Fitting a minibinder to a plant exonuclease domain

A glutamate projects from one of this target's helices, and the starting binder surrounds it with aromatic, hydroxyl and positively charged side chains. Beside that helix lies an exposed strand, which pairs backbone to backbone with the binder's second strand. The target is a 3'-5' exonuclease domain-containing protein from Pentapetalae, and the binder is a 74-residue miniprotein. All the structures and binding effects described here are computed, with nothing measured at the bench.

Target sequence: MLSKYSGRQTVVGLDNEWKPTFSSYTSNKSATLQLCIDNTCLIVQLFYLDEIPQTLKNFLANPNFTFVGVEVGEDILKLKNEYGLVCTSQVDIRDVAKTKWPGRFSRPGLKDLANEICGIYMPKPKHVCQSNWEAQVEYACIDAYASYKIGHKLLIEN

Starting binder: MKVTVSKDLPPFPIVVIFDEKNKDGYPKFVSIYVDKNGKILKVKSNDKELLKKTEVEIIEETEDEFTYEIEIKN

Predicted complex (target, then binder):
């Protein structure tokens, strides 16, 4: 996945997640990082790494990758503060959408943008919200996928 | 389709997402869980028919990478 794309300009959907059961007991560090290109999402279990692999550091720092999401700057700042990870290029897709269609959107979340721009339905089923951590992380990949599709549409497809 | 992952970036899992919707209206996906040696531990999906049609196998191992082939049969 990562080596395949290193030679060209590529949009990458980015999302961070914390385990809900850890928020009051453990630190507020991100537990997982979801990275999506095309239709493939890789989940990195940040919480369980003893040290961050050079492959991940190189991927995030590579200027040929543009990391996208709603308020993605906040996610990226947390990665820097918590793990020392640096993303060289990022774009907030809410900002791009508001600039492209002034007055169209009030305060759009990822769900609103995904539905309006890409036709992607994102509300999690009730049984997933009450499910184990593994299932919740799998459905969180849809967030990274949606960010990718929106970013690709707004930044690449014109 | 082929997915190549680095050996030093432990995947957990690899998730492949499709535009087609499952019965709940969500994008269909397949999750592939692998161990540190690249062995496929399990395959999951939010769609039973997609799961039945999905075959995953390791097709290449280099010094630094594993490559998996993910095939959806008709």
């Amino acid at each position: 996945m990562l080596s395949k794309y290193s030679g060209r300009q590529t949009v990458v959907g980015l999302d961070n997640e914390w385990k809900p059961t850890f928020s009051s007991y453990t630190s507020n560090k991100s537990a997982t990082l979801q990275l999506c290109i095309d239709n493939t999402c890789l989940i990195v279990q940040l919480f369980y790494l003893d040290e961050i692999p050079q492959t991940l550091k190189n991927f995030l720092a590579n200027p040929n990758f543009t990391f996208v999401g709603v308020e993605v700057g906040e996610d990226i700042l947390k990665l820097k503060n918590e793990y020392g990870l640096v993303c060289t290029s990022q774009v907030d897709i809410r900002d791009v959408a508001k600039t492209k269609w002034p007055g169209r959107f009030s305060r759009p979340g990822l769900k609103d943008l995904a539905n309006e721009i890409c036709g992607i339905y994102m509300p999690k089923p009730k049984h997933v919200c009450q499910s184990n951590w593994e299932a919740q992380v799998e459905y969180a990949c849809i967030d990274a996928y949606a960010s990718y599709k929106i970013g690709h549409k707004l930044l690449i497809e014109n | 389709m082929k997915v190549t992952v680095s050996k030093d970036l432990p995947p957990f899992p690899i998730v492949v997402i499709f535009d087609e919707k499952n019965k709940d209206g969500y994008p269909k996906f397949v999750s592939i869980y692998v161990d540190k040696n690249g062995k496929i531990l399990k395959v999951k999906s939010n769609d039973k028919e997609l799961l039945k049609k999905t075959e995953v196998e390791i097709i290449e191992e280099t010094e630094d990478e594993f490559t998996y082939e993910i095939e959806i049969k008709n």

The glutamate is the target's E138. Each variant makes its swaps in the working design, the best binder so far, and is compared with it. Swapped positions always belong to the binder.

1. V15→L with P27→W ranks about the same as the starting binder. Position 15, in the second strand, keeps its backbone bond to the target's C41, and leucine also reaches target E138. In a nearby loop, proline rested on target I142, while tryptophan spreads over I120, M122, Y145 and A146 too. The binder's I17 loses some contact, which may offset that extra coverage. Neither swap is kept.

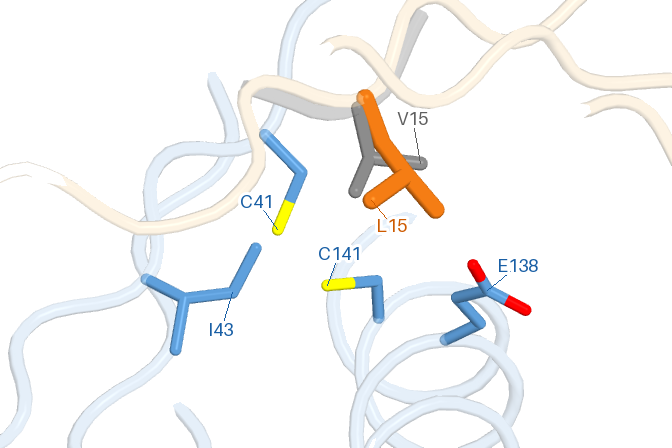
Close-up of V15→L near target C41, I43, E138 and C141, with the old side chain in gray, the new one in orange and target residues in blue. Dashes in these pictures mark polar contacts in a single prediction; the description keeps to bonds found in a majority of the models.

2. Pairing M1→Q with F18→L leaves predicted binding essentially unchanged. At the start of the binder's first strand, methionine only grazed the target's N39 and T40, and glutamine's amide hydrogen-bonds to both. Loop position 18 stays on the fringe, near target Y145. Exposed hydrogen bonds often replace equally good ones to water, which may be why nothing is gained.

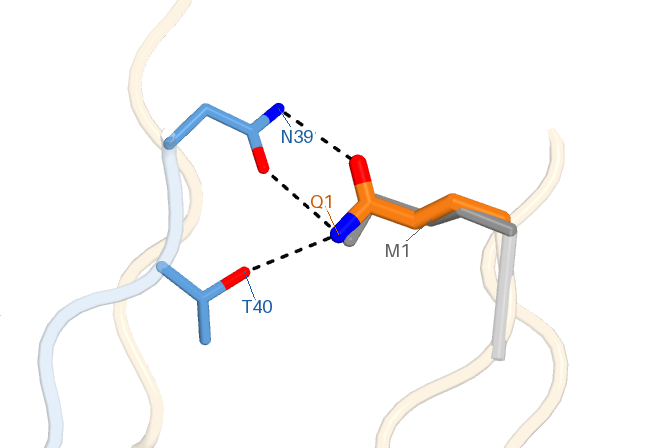
Close-up of M1→Q with target N39 and T40.

3. F18→Q and E65→D also make little difference to the ranking. Glutamine brushes the target's N39 and Y145 as lightly as phenylalanine did. In the binder's sixth strand, the shorter aspartate gives up glutamate's hydrogen bond to target S3, so that bond appears dispensable.

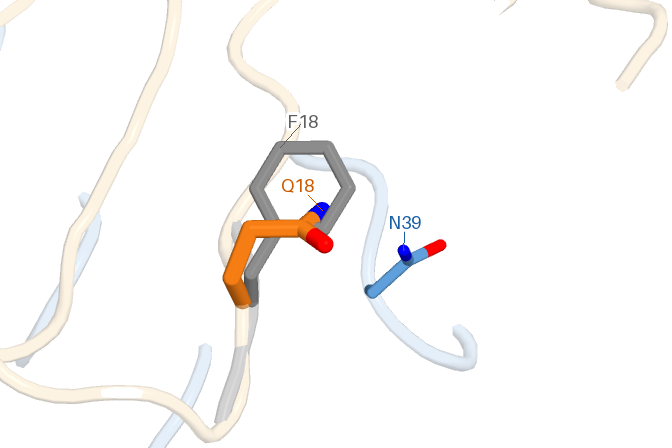
Close-up of F18→Q beside target N39.

4. F12→Y together with Y26→K is predicted to diminish binding. At position 12, in the second strand, tyrosine leans on the target's Q45 but loses phenylalanine's backbone bonds to I43 and Q45. The binder's P13 lets go of the I43 backbone too. Loop residue Y26 lay along target Y121 to P125 and against Y139, whereas lysine holds only Y121 and P123. Frayed strand pairing or reduced loop contact could be responsible, and both swaps are dropped.

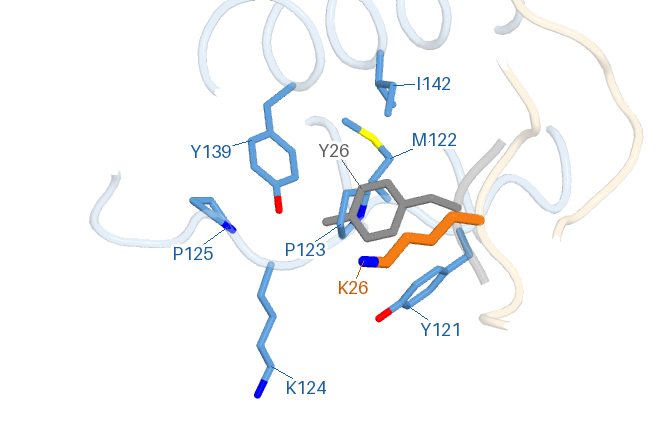
Close-up of Y26→K with target Y121 to P125, Y139 and I142.

5. With K44→R and I58→L, the ranking holds steady. Lysine, in the binder's fourth strand, formed salt bridges with the target's E134 and E138. Arginine keeps the positive charge that suits this acidic patch, but here engages only E138. Position 58 has no lasting contact with the target either way.

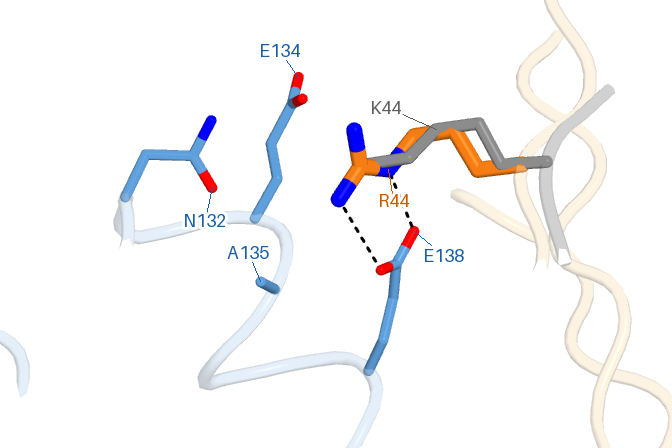
Close-up of K44→R with target N132, E134, A135 and E138.

6. I17→V, made alone, has no clear effect on predicted binding. This second-strand position keeps its backbone bonds to the target's N39. The smaller valine still meets target Y145 but no longer reaches C141, so a modest trim seems tolerable while the side chain stays nonpolar.

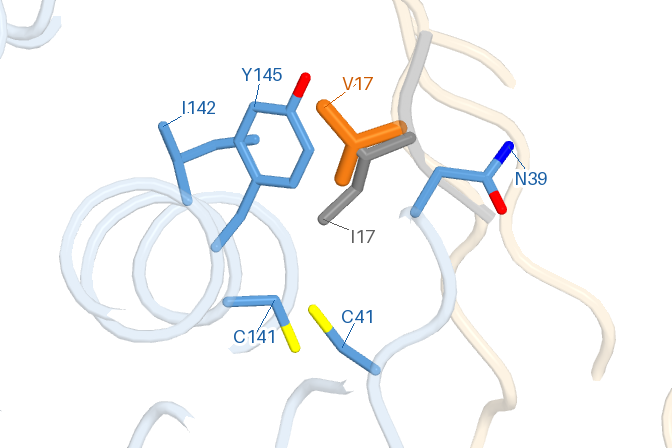
Close-up of I17→V with target N39, C41, C141, I142 and Y145.

7. The variant carrying D8→S and Y26→D ranks level with the working design. In the loop after the first strand, serine preserves aspartate's hydrogen bond to the target's T55 but leaves P53. At position 26, aspartate surrenders much of tyrosine's footprint, retaining target P123 and Y139 and adding a salt bridge to K126. The large ring is evidently replaceable in this model.

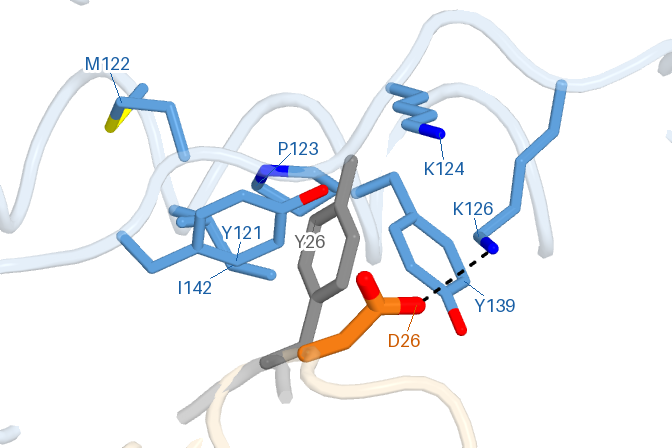
Close-up of Y26→D with target Y121, P123, K126 and Y139 among the residues drawn.

8. L9→R plus F29→N ranks far worse. Loop residue L9 nestled against the target's nonpolar V44 and L56, while arginine merely skims V44 and P53. In the third strand, F29 covered target E138, Y139 and I142, and asparagine keeps only E138, now with a hydrogen bond. Both swaps put polar groups where hydrophobic ones fitted, a plausible cause, though their shares cannot be separated.

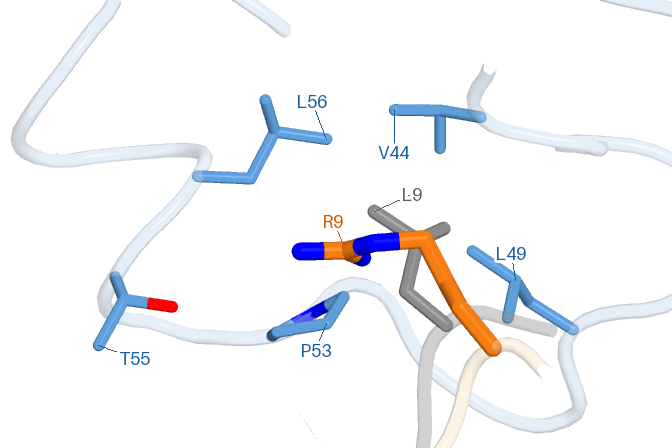
Close-up of L9→R with target V44, L49, P53, T55 and L56, the old binder laid onto the new pose.

9. Combining D8→E with L9→K is predicted to diminish binding. Glutamate retains the contacts with the target's P53 and T55 and adds bonds to the backbone of Q54 and T55. Lysine trades leucine's hold on target V44 and L56 for P53. The recurring loss suggests that position 9 prefers a hydrophobic side chain, although the longer acid may contribute.

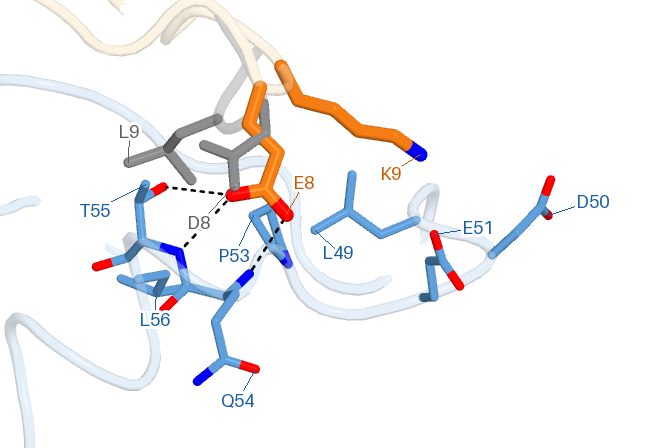
Close-up of D8→E and L9→K with target L49, P53, Q54, T55 and L56 among those shown.

10. Y26→N with K44→R ranks better, and this variant becomes the working design. Asparagine covers less of the target's loop than tyrosine did, but keeps a hydrogen bond to the P123 backbone, stays against Y139 and reaches I142. Arginine now rests on target E134 and E138 and forms salt bridges with both. Since K44→R brought no gain in variant 5, asparagine or the combination may be what helps. Meanwhile, the binder's P13 loses its backbone bond to target I43.

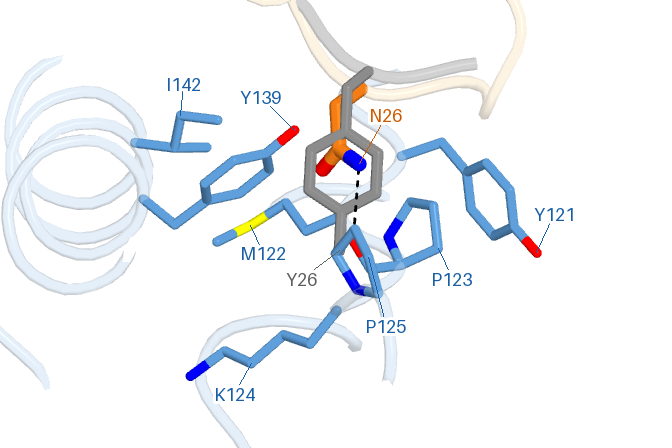
Close-up of Y26→N with target Y121 to P125, Y139 and I142.

11. Predicted binding hardly moves with N26→I and P27→V. Isoleucine cannot make asparagine's side-chain hydrogen bond, and it lies against the target's Y121, P123 and Y139 instead. Valine keeps proline's contact with target I142 but loses I120. The loop seems able to trade polar for nonpolar contact, and the working design retains N26 and P27.

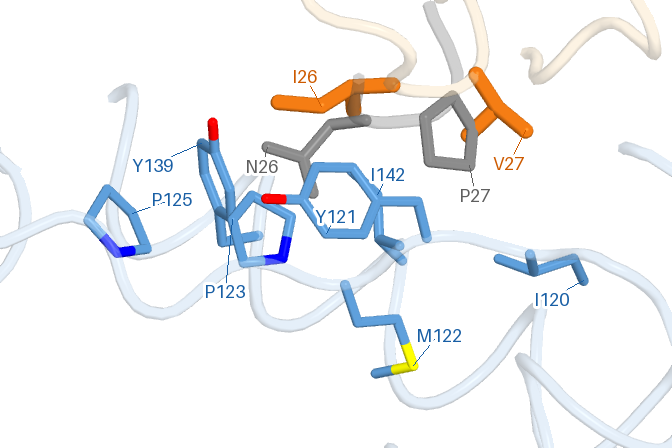
Close-up of N26→I and P27→V with target I120, Y121, P123, Y139 and I142 among those shown.

12. D8→E alongside I17→T ranks worse. Glutamate meets the target's P53 and T55 just as aspartate did. Threonine keeps the backbone bonds to target N39 and the contact with Y145, but misses C141. The similarly sized valine did likewise without penalty, so threonine's hydroxyl may be unwelcome on this nonpolar surface. However, D8→E also appeared in variant 9 and remains a suspect.

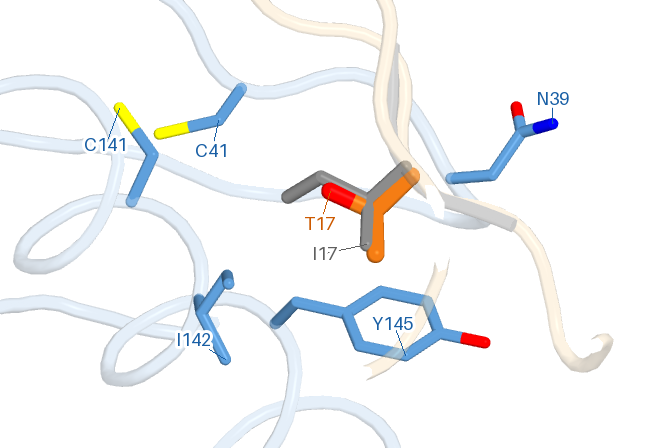
Close-up of I17→T with target N39, C41, C141, I142 and Y145.

13. S6→N and S31→G leave the ranking much as it was. In the first strand, asparagine settles against the target's T55, which serine only brushes in the working design. In the third strand, glycine removes serine's hydrogen bond and other contact with target E138. The glutamate's remaining partners may be enough, or the swaps may cancel.

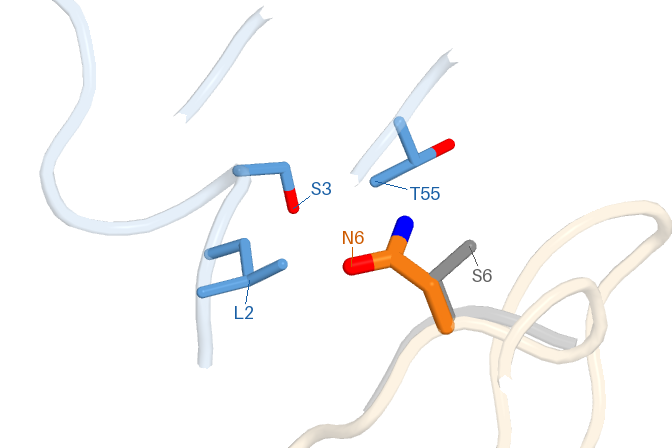
Close-up of S6→N with target L2, S3 and T55.

14. D8→Y with G25→F is predicted to diminish binding sharply. Tyrosine loses aspartate's hydrogen bond to the target's T55 and only grazes L49 and P53. At loop position 25, glycine lay lightly by target Y121 and P123, and phenylalanine gains a backbone bond to Y121. Next door, however, the binder's N26 loses its bond to target P123 and its contacts with Y139 and I142. Either bulky ring could be unsettling its loop.

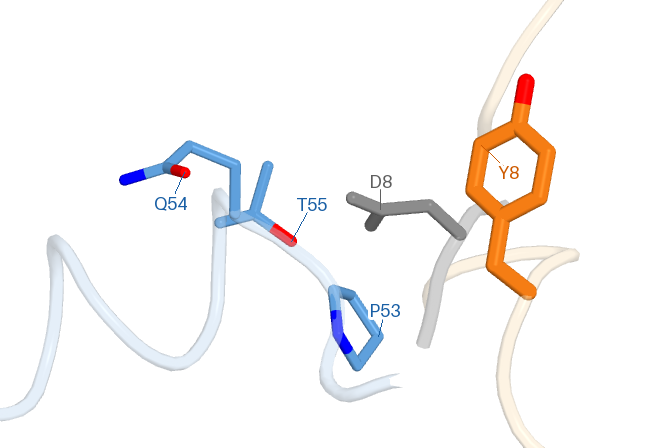
Close-up of D8→Y with target P53, Q54 and T55.

15. The M1→F and D8→R variant ranks worse. Phenylalanine is as peripheral as methionine was, just brushing the target's T40. Arginine reverses the charge at position 8 and loses both the hydrogen bond to target T55 and the close fit with P53. This is the larger contact change, so it is the likelier cause, though it is not isolated.

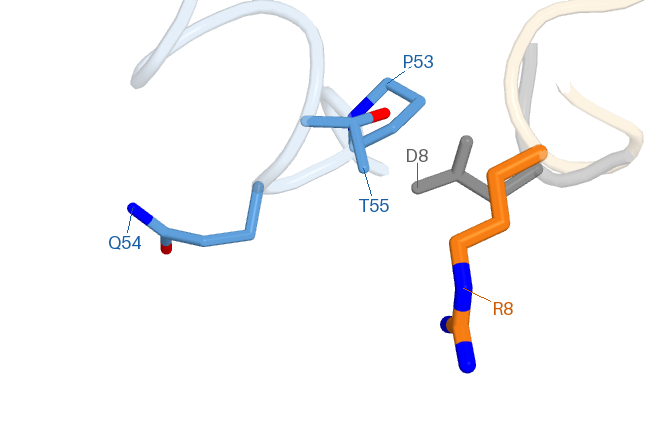
Close-up of D8→R with target P53, Q54 and T55.

16. P13→A together with I17→F is predicted to boost binding, and both swaps join the working design. Alanine keeps proline's contact with the target's I43 and restores the backbone bond lost in variant 10. Unlike proline, it has a backbone NH and fits readily into a strand. Phenylalanine preserves the bonds to target N39 and extends isoleucine's coverage of C141 and Y145 to I142. Better pairing, fuller hydrophobic contact or both could explain the gain.

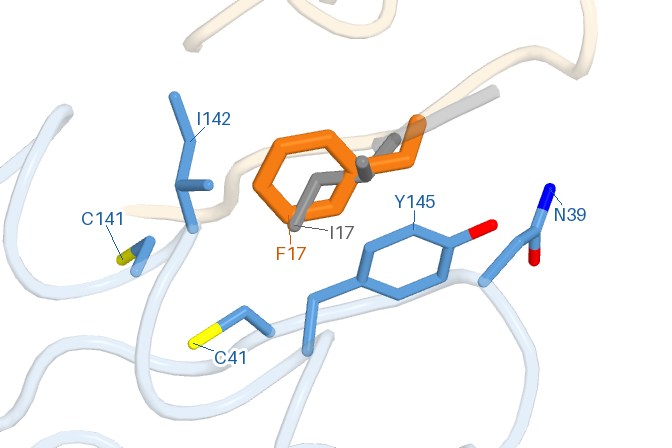
Close-up of I17→F with target N39, C41, C141, I142 and Y145.

17. F17→Y on its own ranks about the same. Tyrosine keeps phenylalanine's contacts, touches the target's C41 and hydrogen-bonds to the backbone of E138 and I142. Those bonds may only repay the cost of taking a hydroxyl out of water. Phenylalanine stays.

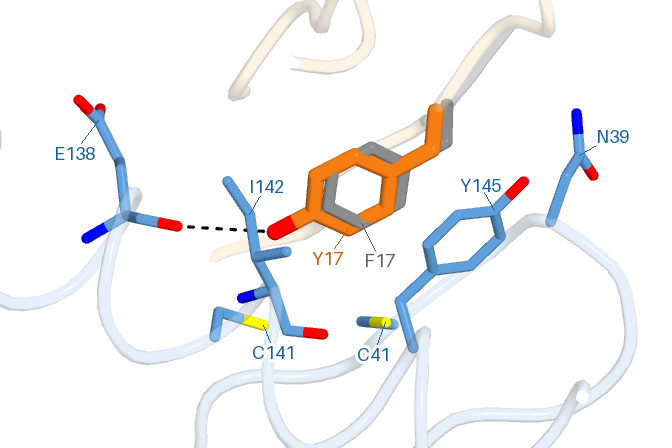
Close-up of F17→Y with target N39, C41, E138, C141, I142 and Y145.

18. The single swap P10→A ranks better and is carried forward. Proline and alanine alike only skim the target's L49, so this loop position's own contacts do not explain the result. Nearby, the binder's V5 gains contact with target L42, S6 bonds to T55 and L9 reaches L2, while L9 leaves L42 and binder M1 leaves target T40. Removing proline's rigid ring may let this stretch settle differently.

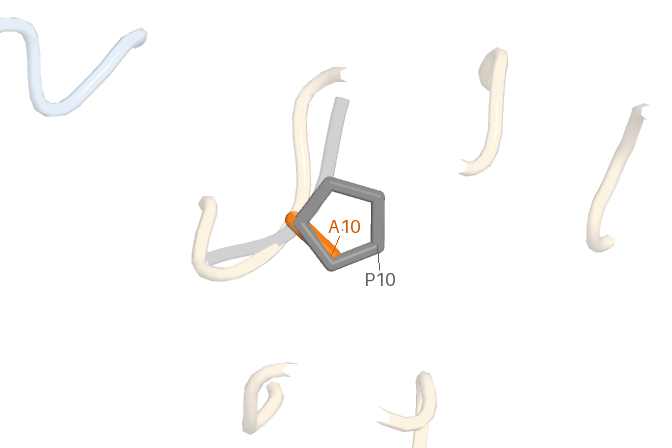
Close-up of P10→A, with no target residue near enough to be drawn.

The best design overall is variant 18, which carries P10→A, P13→A, I17→F, Y26→N and K44→R. It ranks far better than the starting binder, and its interface is predicted with confidence.

Final binder: MKVTVSKDLAPFAIVVFFDEKNKDGNPKFVSIYVDKNGKILKVRSNDKELLKKTEVEIIEETEDEFTYEIEIKN

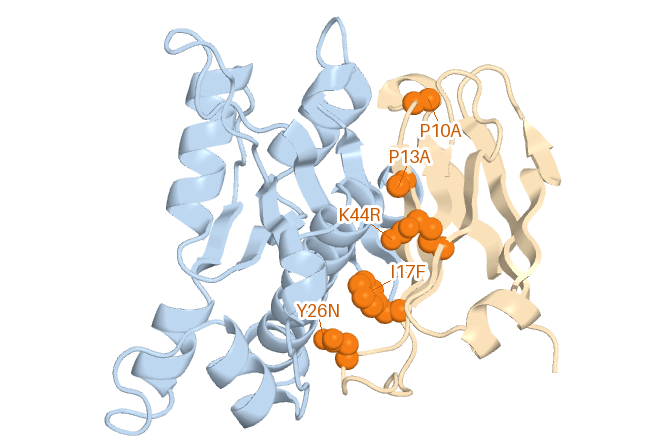
The final complex, with the target in pale blue, the binder in pale orange and side chains that differ from the start as orange spheres.

For this target, the predictions favor a binder strand whose positions 13, 15 and 17 pair with the backbone of the target's I43, C41 and N39. Alanine suits position 13, valine or leucine suits 15, and phenylalanine or tyrosine at 17 covers target C141, I142 and Y145. The target's acidic E134 and E138 are met by positive side chains at binder positions 42 and 44 and by the ring and hydroxyl of binder Y33.

Around that core, the predictions favor hydrophobic residues at binder positions 9 and 29, a short hydrogen-bonding side chain at 8 facing target T55, and alanine over proline at 10. Position 26 is fairly tolerant, with asparagine against target P123 in the best design. They argue against positive charge at 9 and longer or bulkier residues at 8. Tyrosine at 12, threonine at 17, phenylalanine at 25, lysine at 26 and asparagine at 29 also warrant caution. All these warnings come from paired swaps, so the blame on any single residue is an inference.